# Substitutions in a nanobody against an AraC family regulator

The target is an AraC family transcriptional regulator from Pseudomonadota.

Target sequence: MSIELDIEGNQTLKKEIVTQPEMKLVGISTRTSNAAEFNPETAQIGVTVQKYISEGIYNQIANQKNPGTTLCVYTDYESDHTGKFTYFIGAQVDADSDVPEGLSTLTIPAQSYAKFTTDAGVMPSVCINAWMDIWKMTPEDFGSERAFKADFEVYDGRALDPANTALDIYIGIKQ

Starting nanobody, numbered sequentially along the chain: EVQLVESGGGLVQAGGSLRLSCVASGITDPLNYSAWYRQPPGNERDWVATIYFDVTGYADSVKGRFTVSRDNAKNTLYLQMNSLEPEDTATYYCWDLVHEIWGQGTLVTVSS

Modelled complex:
Amino acid sequence: MSIELDIEGNQTLKKEIVTQPEMKLVGISTRTSNAAEFNPETAQIGVTVQKYISEGIYNQIANQKNPGTTLCVYTDYESDHTGKFTYFIGAQVDADSDVPEGLSTLTIPAQSYAKFTTDAGVMPSVCINAWMDIWKMTPEDFGSERAFKADFEVYDGRALDPANTALDIYIGIKQ
Amino acid sequence: EVQLVESGGGLVQAGGSLRLSCVASGITDPLNYSAWYRQPPGNERDWVATIYFDVTGYADSVKGRFTVSRDNAKNTLYLQMNSLEPEDTATYYCWDLVHEIWGQGTLVTVSS
Repeated sequence: MSIELDIEGNQTLKKEIVTQPEMKLVGISTRTSNAAEFNPETAQIGVTVQKYISEGIYNQIANQKNPGTTLCVYTDYESDHTGKFTYFIGAQVDADSDVPEGLSTLTIPAQSYAKFTTDAGVMPSVCINAWMDIWKMTPEDFGSERAFKADFEVYDGRALDPANTALDIYIGIKQ
Repeated sequence: EVQLVESGGGLVQAGGSLRLSCVASGITDPLNYSAWYRQPPGNERDWVATIYFDVTGYADSVKGRFTVSRDNAKNTLYLQMNSLEPEDTATYYCWDLVHEIWGQGTLVTVSS
């Protein structure tokens, strides 16, 4: 008999501790904070995602390592989750890829992560609920303290149906 | 004033083919992230196919039989449906992420 994991009718996050090598990305970014995102008049993440799609930025990124996979990165933390951070959306590329005018690069250094994988659910709720769970976690849950260097979400083929999306969330941790 | 209008539905015999169209009006940007869904009679709306830039994805039930495509010059999303089965009977809807809009749907009935 298989046992399904379901807690309080919410999705169940599967956790792994992993180490990732340096990653190079091309995309676009914005500077924001959680406080700014709570106010629709100042929120920047949604505007940045819409720009990525409407301006065809994915198609401008040559030499993608994992075609069809989009990364959304939270980085350059001013402090912890209460301060300003940079939101970056893009694709991983080979190290020597040319960068079109108007696009930016991001290098995520080699780092250890607590990697969480969601059950399939409706966007944006599946992602929001996963972050709410992560924010309740302790260093023991992560295996270490959060590093607040770079955290990222992986959207691959599992995310093509927004009504039934699974994603990975990588939370950077201290060694 | 942004609208999506589906067309091309109708009655077809099992094994037949139909091509659905979804024309977008009131927009100036490409249909870079758009999808087809379907709602069988008395059931929930099910995902059929997505086009995300140059990447396509399909529900397992339609793989190999259905093809999603678009013509950005005409602001039109297409669904080519081949080898139709009675289980494909549904109202078909197009959806666009950027504008967060649905079309009104077009009915496809596949008879045995």

None of these binders was made or assayed, so every structure and binding effect is a prediction.

## CDR1 and CDR2 near target S54 and L160

The first variant put G57F into CDR2 of the starting nanobody, which served as the reference, and predicted affinity fell sharply. Binder G57 had only grazed target L160, and with phenylalanine there the complex could not be modelled reliably. A large ring may not fit where glycine had no side chain.

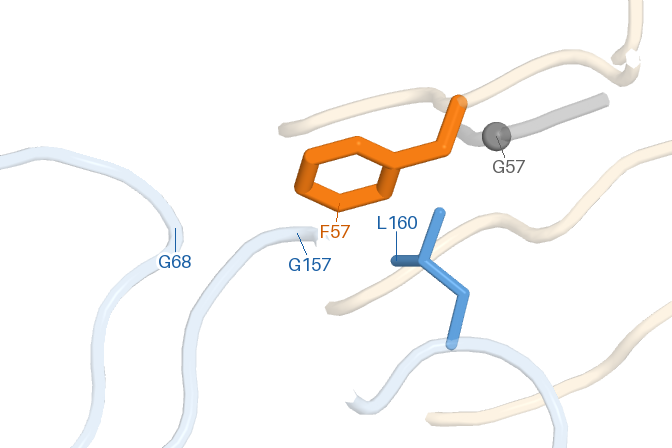
G57F near target G68, G157 and L160, with the old side chain in gray, the new one in orange and target residues in blue. In every panel, a dashed line is a polar contact in that particular model; some don't hold up in repeat predictions, and the text doesn't count them.

D29E, in CDR1, was computed to be strongly unfavorable. Binder D29 had rested against target S54, whereas the glutamate variant had no dependable pose. The charge was unchanged, which suggested that the extra length was the difficulty.

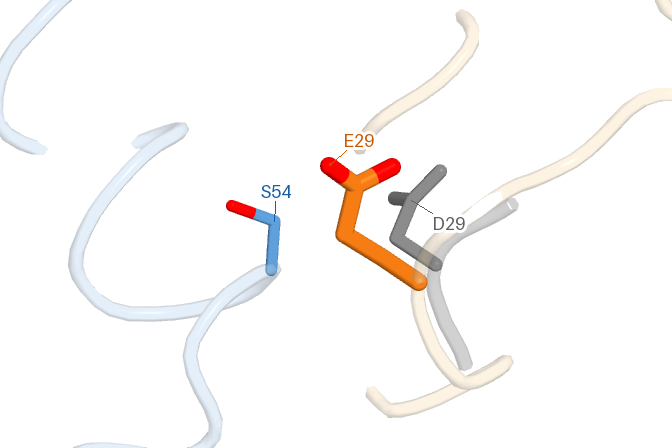
D29E beside target S54.

With G57V, the modelled interaction got much weaker. The binder's faint contact with target L160 gave way to an uncertain pose. Even valine may have been too bulky, or its branching may have restricted a backbone that needed glycine's flexibility.

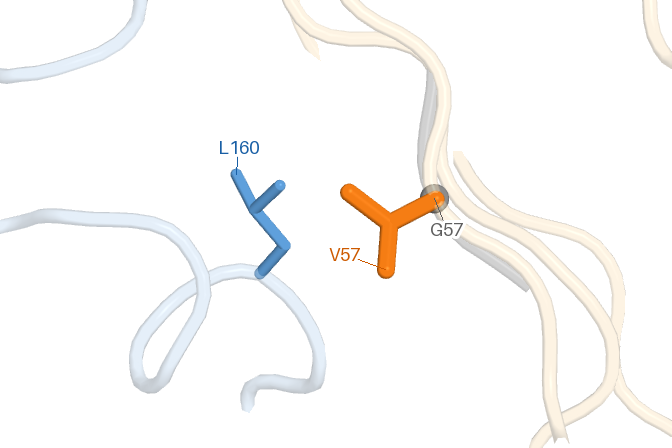
G57V beside target L160.

Combining P30W in CDR1 with F53L in CDR2 gave a variant far inferior by the score. Binder P30 had brushed target S54, while binder F53 had lain against target I53, G56 and Y58. No trustworthy complex emerged, and either the added bulk or the lost ring could have been responsible.

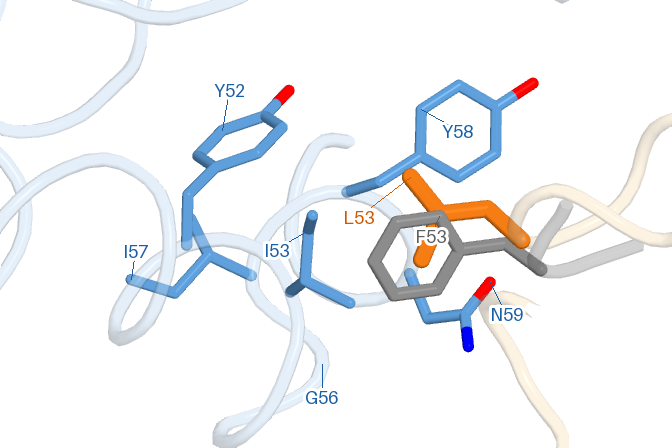
F53L among target I53, G56 and Y58, with the variant laid onto the earlier design's pose.

Predicted affinity rose with D29S, and this variant became the reference. Serine kept the contact with target S54, and binder V98 in CDR3 now reached that residue too. A smaller, uncharged side chain may have let the loops settle closer to the target helix.

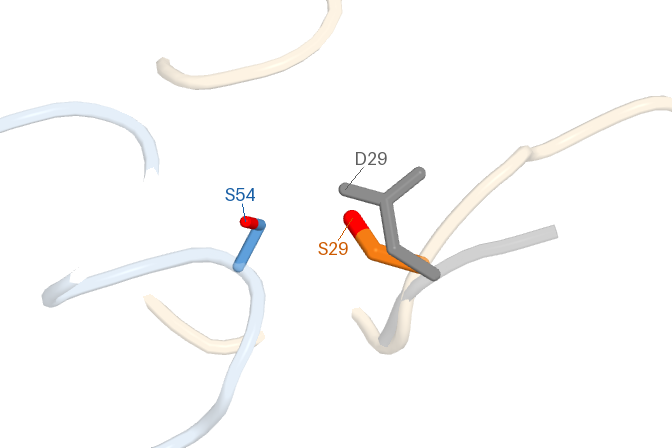
D29S beside target S54.

## The surface around target I53 and Y58

F53Y together with V98P made the modelled interaction much weaker. In the reference, binder F53 met target I53, G56, Y58 and N59, and binder V98 met target I53 and S54. The variant could not be placed with confidence. An added hydroxyl might have crowded the ring's site, or proline might have distorted CDR3.

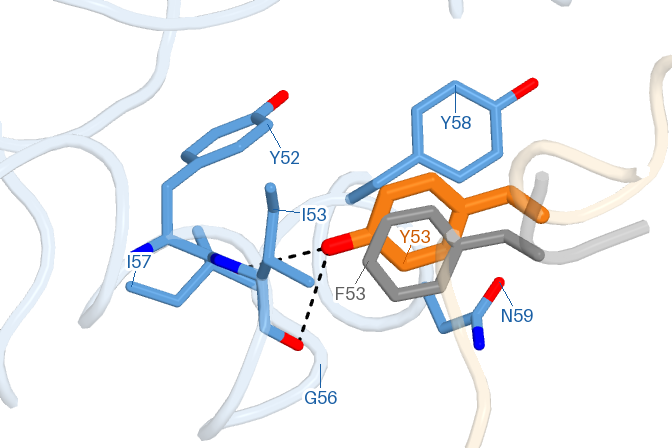
F53Y near target I53, G56, Y58 and N59.

For Y33L, in CDR1, predicted affinity was lower. Leucine still touched target I53 but lacked the tyrosine's hydrogen bond to the backbone of target A159. Binder Y37 also lost its hydrogen bond to target D161, and binder W95 its contact with target P162, suggesting that the ring had supported the neighboring interface.

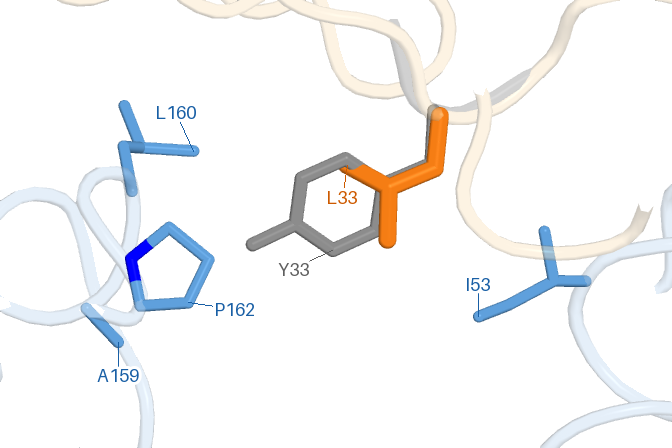
Y33L among target I53, A159, L160 and P162.

The pairing of S29A with D54Y, in CDR2, was computed to be highly unfavorable. Binder S29 had touched target S54, and binder D54 had both leaned on target Y58 and hydrogen-bonded to it. The new pose was unreliable. Exchanging a short hydrogen-bond acceptor for a bulky ring was a plausible cause, though alanine's share was unknown.

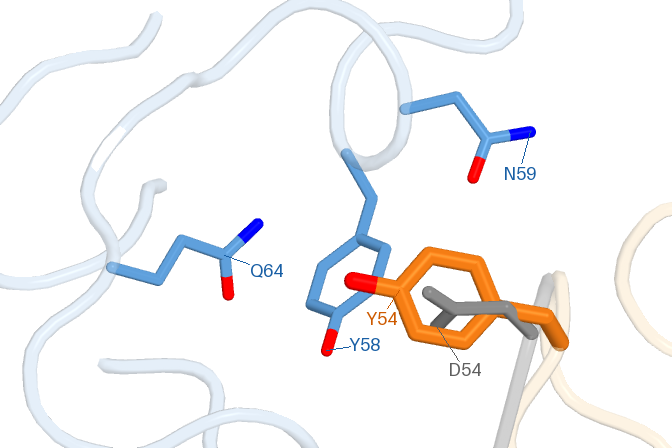
D54Y near target Y58, N59 and Q64.

F53S alone lowered predicted affinity steeply. The phenyl ring had spanned target I53, G56, Y58 and N59, and without it no convincing binding mode was found. A small polar side chain probably could not cover this partly hydrophobic patch.

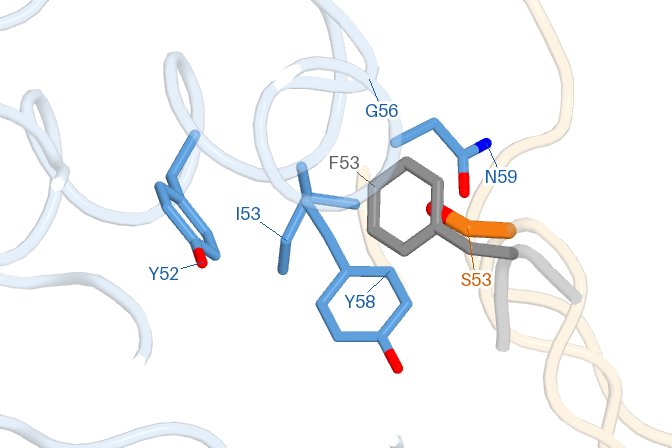
F53S facing target I53, G56, Y58 and N59.

## The edges of the interface

A variant carrying P30L and the CDR3 substitution L97I was inferior by the score. Binder P30 had skimmed target S54, and binder L97 target Q50 and I53, but neither replacement held a consistent contact. Binder V98 gained target Q50 and lost S54, and the bond from binder Y33 to target A159 disappeared. Either substitution could have shifted the loops.

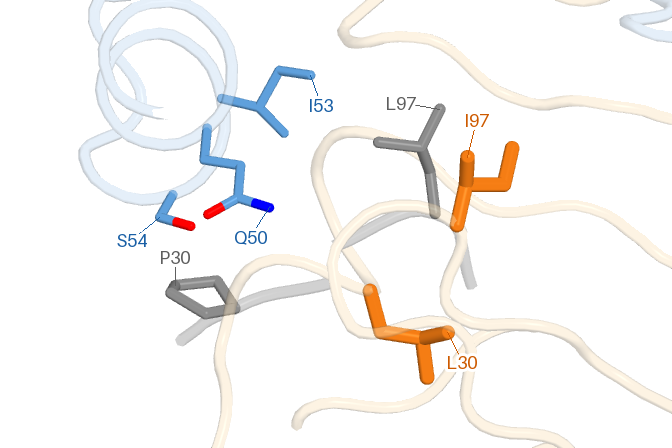
L97I and P30L near target Q50, I53 and S54.

Predicted affinity fell when S29T was joined by V55S in CDR2. Threonine preserved the contact with target S54. Binder V55 had sat against target G68, whereas serine only skirted target Y58, P67 and G68, and binder D54 lost its hydrogen bond to target Y58. Looser CDR2 packing may have contributed, although threonine's effect could not be separated.

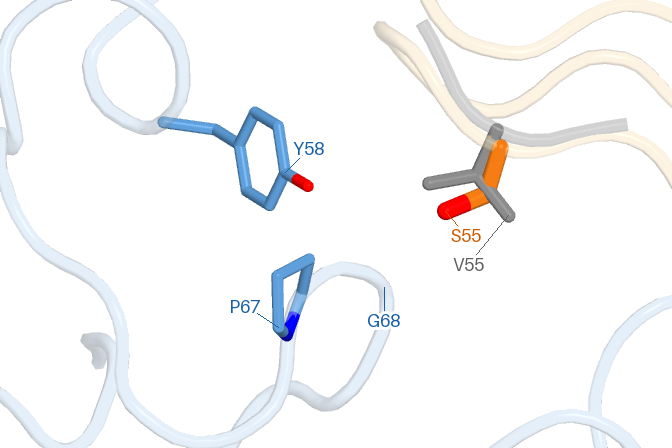
V55S near target Y58, P67 and G68.

G57A made the modelled interaction weaker. Alanine pressed against target L160, which glycine had hardly reached, and binder Y52 gained contacts with target Y58 and L160. However, framework residue W47 of the binder lost its contact with target L160. Alongside the larger penalties for valine and phenylalanine, this suggested that even a methyl group disturbed the fit.

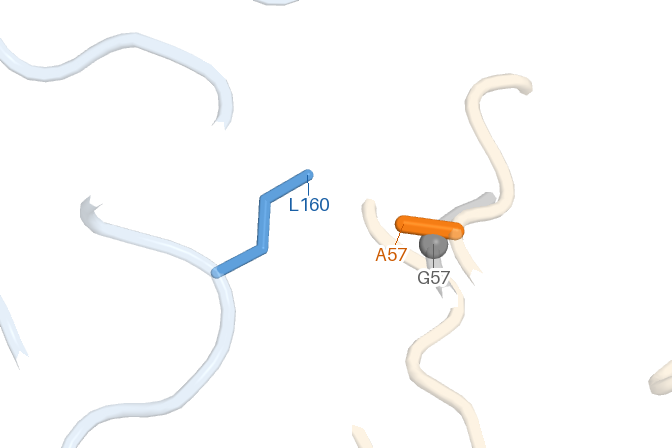
G57A beside target L160.

With Y33F, predicted affinity was essentially unchanged, and the reference was kept. Phenylalanine maintained the contact with target I53 while giving up the hydrogen bond to the target A159 backbone. Given the result with leucine, the aromatic ring appeared to matter more than the hydroxyl.

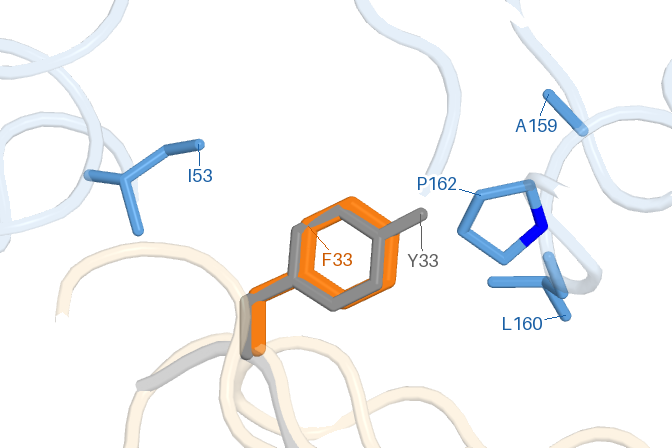
Y33F among target I53, A159, L160 and P162.

## The loops along the target helix and its flanks

F53Y combined with L97E was far inferior by the score. Binder F53 had covered target I53, G56, Y58 and N59, and binder L97 had lightly touched target Q50 and I53. The variant found no reliable pose. A charge beside hydrophobic target I53 could have been costly, and tyrosine, now present in two heavily penalized pairs, remained suspect without having been tried alone.

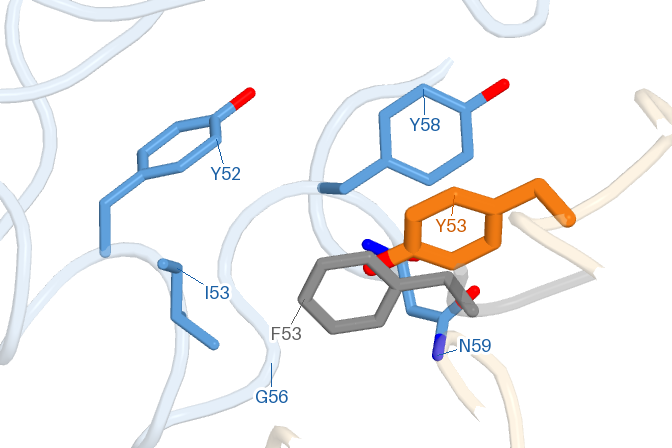
F53Y near target I53, G56, Y58 and N59.

S29R was computed to be unfavorable. Arginine retained serine's contact with target S54 and added a hydrogen bond to it, so the contacts did not explain the loss. Together with the glutamate result, it hinted that long, charged side chains suited this position poorly.

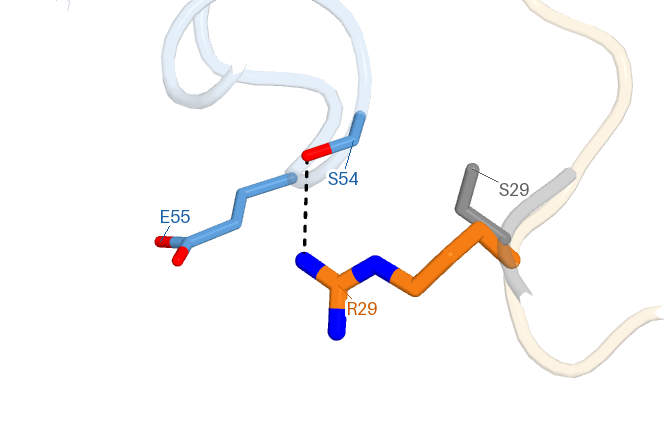
S29R near target S54 and E55.

Predicted affinity was much lower with N32R in CDR1. Binder N32 had formed a hydrogen bond to the backbone of target I53, and the arginine variant's placement was uncertain. Arginine can also donate hydrogen bonds, but it was probably too long to reproduce this one.

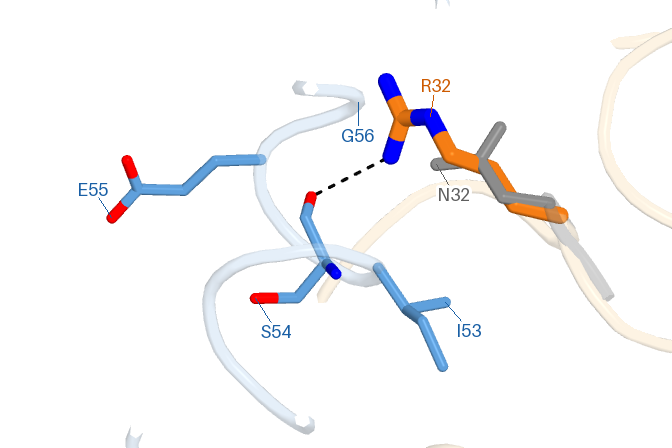
N32R near target I53, S54, E55 and G56.

The modelled interaction got weaker with the CDR2 pair Y52K and V55Q. Lysine lay against target L160 instead of making the tyrosine's hydrogen bond to target T70. Glutamine kept valine's contact with target G68 and also reached L160, while binder F53 exchanged target N59 for target Y52. The new contacts may not have repaid the lost bond, but neither substitution was isolated.

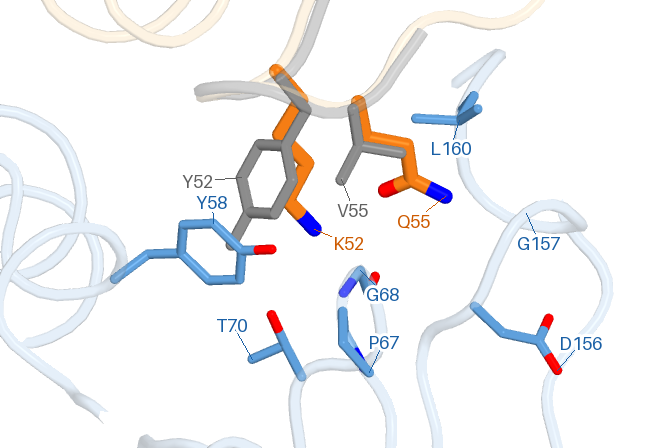
V55Q and Y52K near target Y58, G68, T70 and L160.

With S34A in CDR1 and L97F in CDR3, predicted affinity rose greatly, and the variant became the reference. Binder position 34 had no persistent target contact before or after. Binder L97 had only brushed target Q50 and I53, but F97 nestled against target V49 and I53. Binder Y52 also gained target I53, while binder Y33 lost its contacts with target I53 and A159. Better coverage of the hydrophobic helix face was a plausible explanation, though S34A may have contributed from within the nanobody.

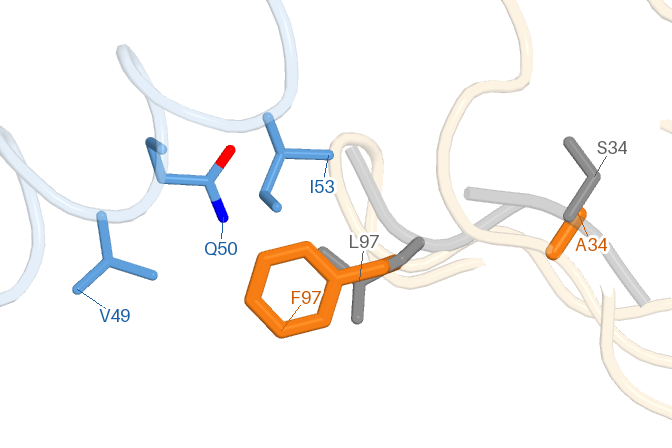
L97F and S34A, with target V49, Q50 and I53.

## What this target wants from a binder

The best design overall carried D29S, S34A and L97F. It had a confidently modelled interface and far higher predicted affinity than the starting nanobody.

Final sequence: EVQLVESGGGLVQAGGSLRLSCVASGITSPLNYAAWYRQPPGNERDWVATIYFDVTGYADSVKGRFTVSRDNAKNTLYLQMNSLEPEDTATYYCWDFVHEIWGQGTLVTVSS

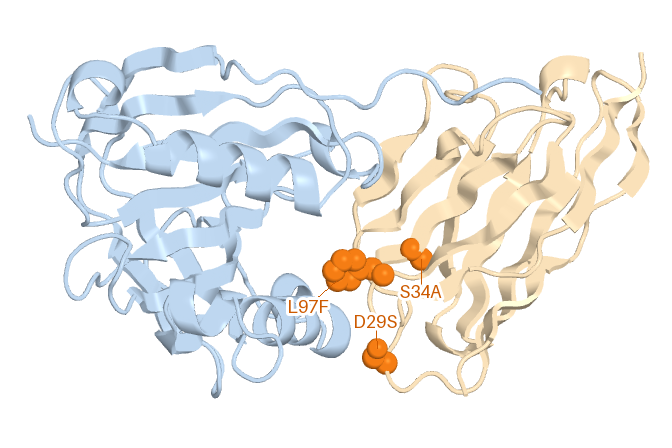
The final complex, with the target in pale blue, the binder in pale orange and side chains that differ from the start as orange spheres.

The predictions favor hydrophobic, largely aromatic coverage of the target helix around I53, supplied by binder Y52, F53, F97 and V98. Binder F53 extends that coverage to target G56, Y58 and N59, and F97 to target V49, although F97 was only tried together with A34.

Around this core, the models favor keeping the hydrogen bonds from binder N32 to the target I53 backbone, binder D54 to target Y58, and binder Y52 to target T70, along with binder V55 against target G68. Target L160, D161 and P162 form a second patch, met by binder Y37, W47, T50 and W95. Those binder residues were never varied, so their importance is inferred from contacts alone.

Elsewhere in the binder, the predictions favor a small, neutral serine at 29, an aromatic ring at 33 and glycine at 57. They argue against long, charged residues at 29 and 32, a small polar residue at 53, and added bulk at 57. An extra contact did not by itself bring higher predicted affinity, as S29R and G57A showed.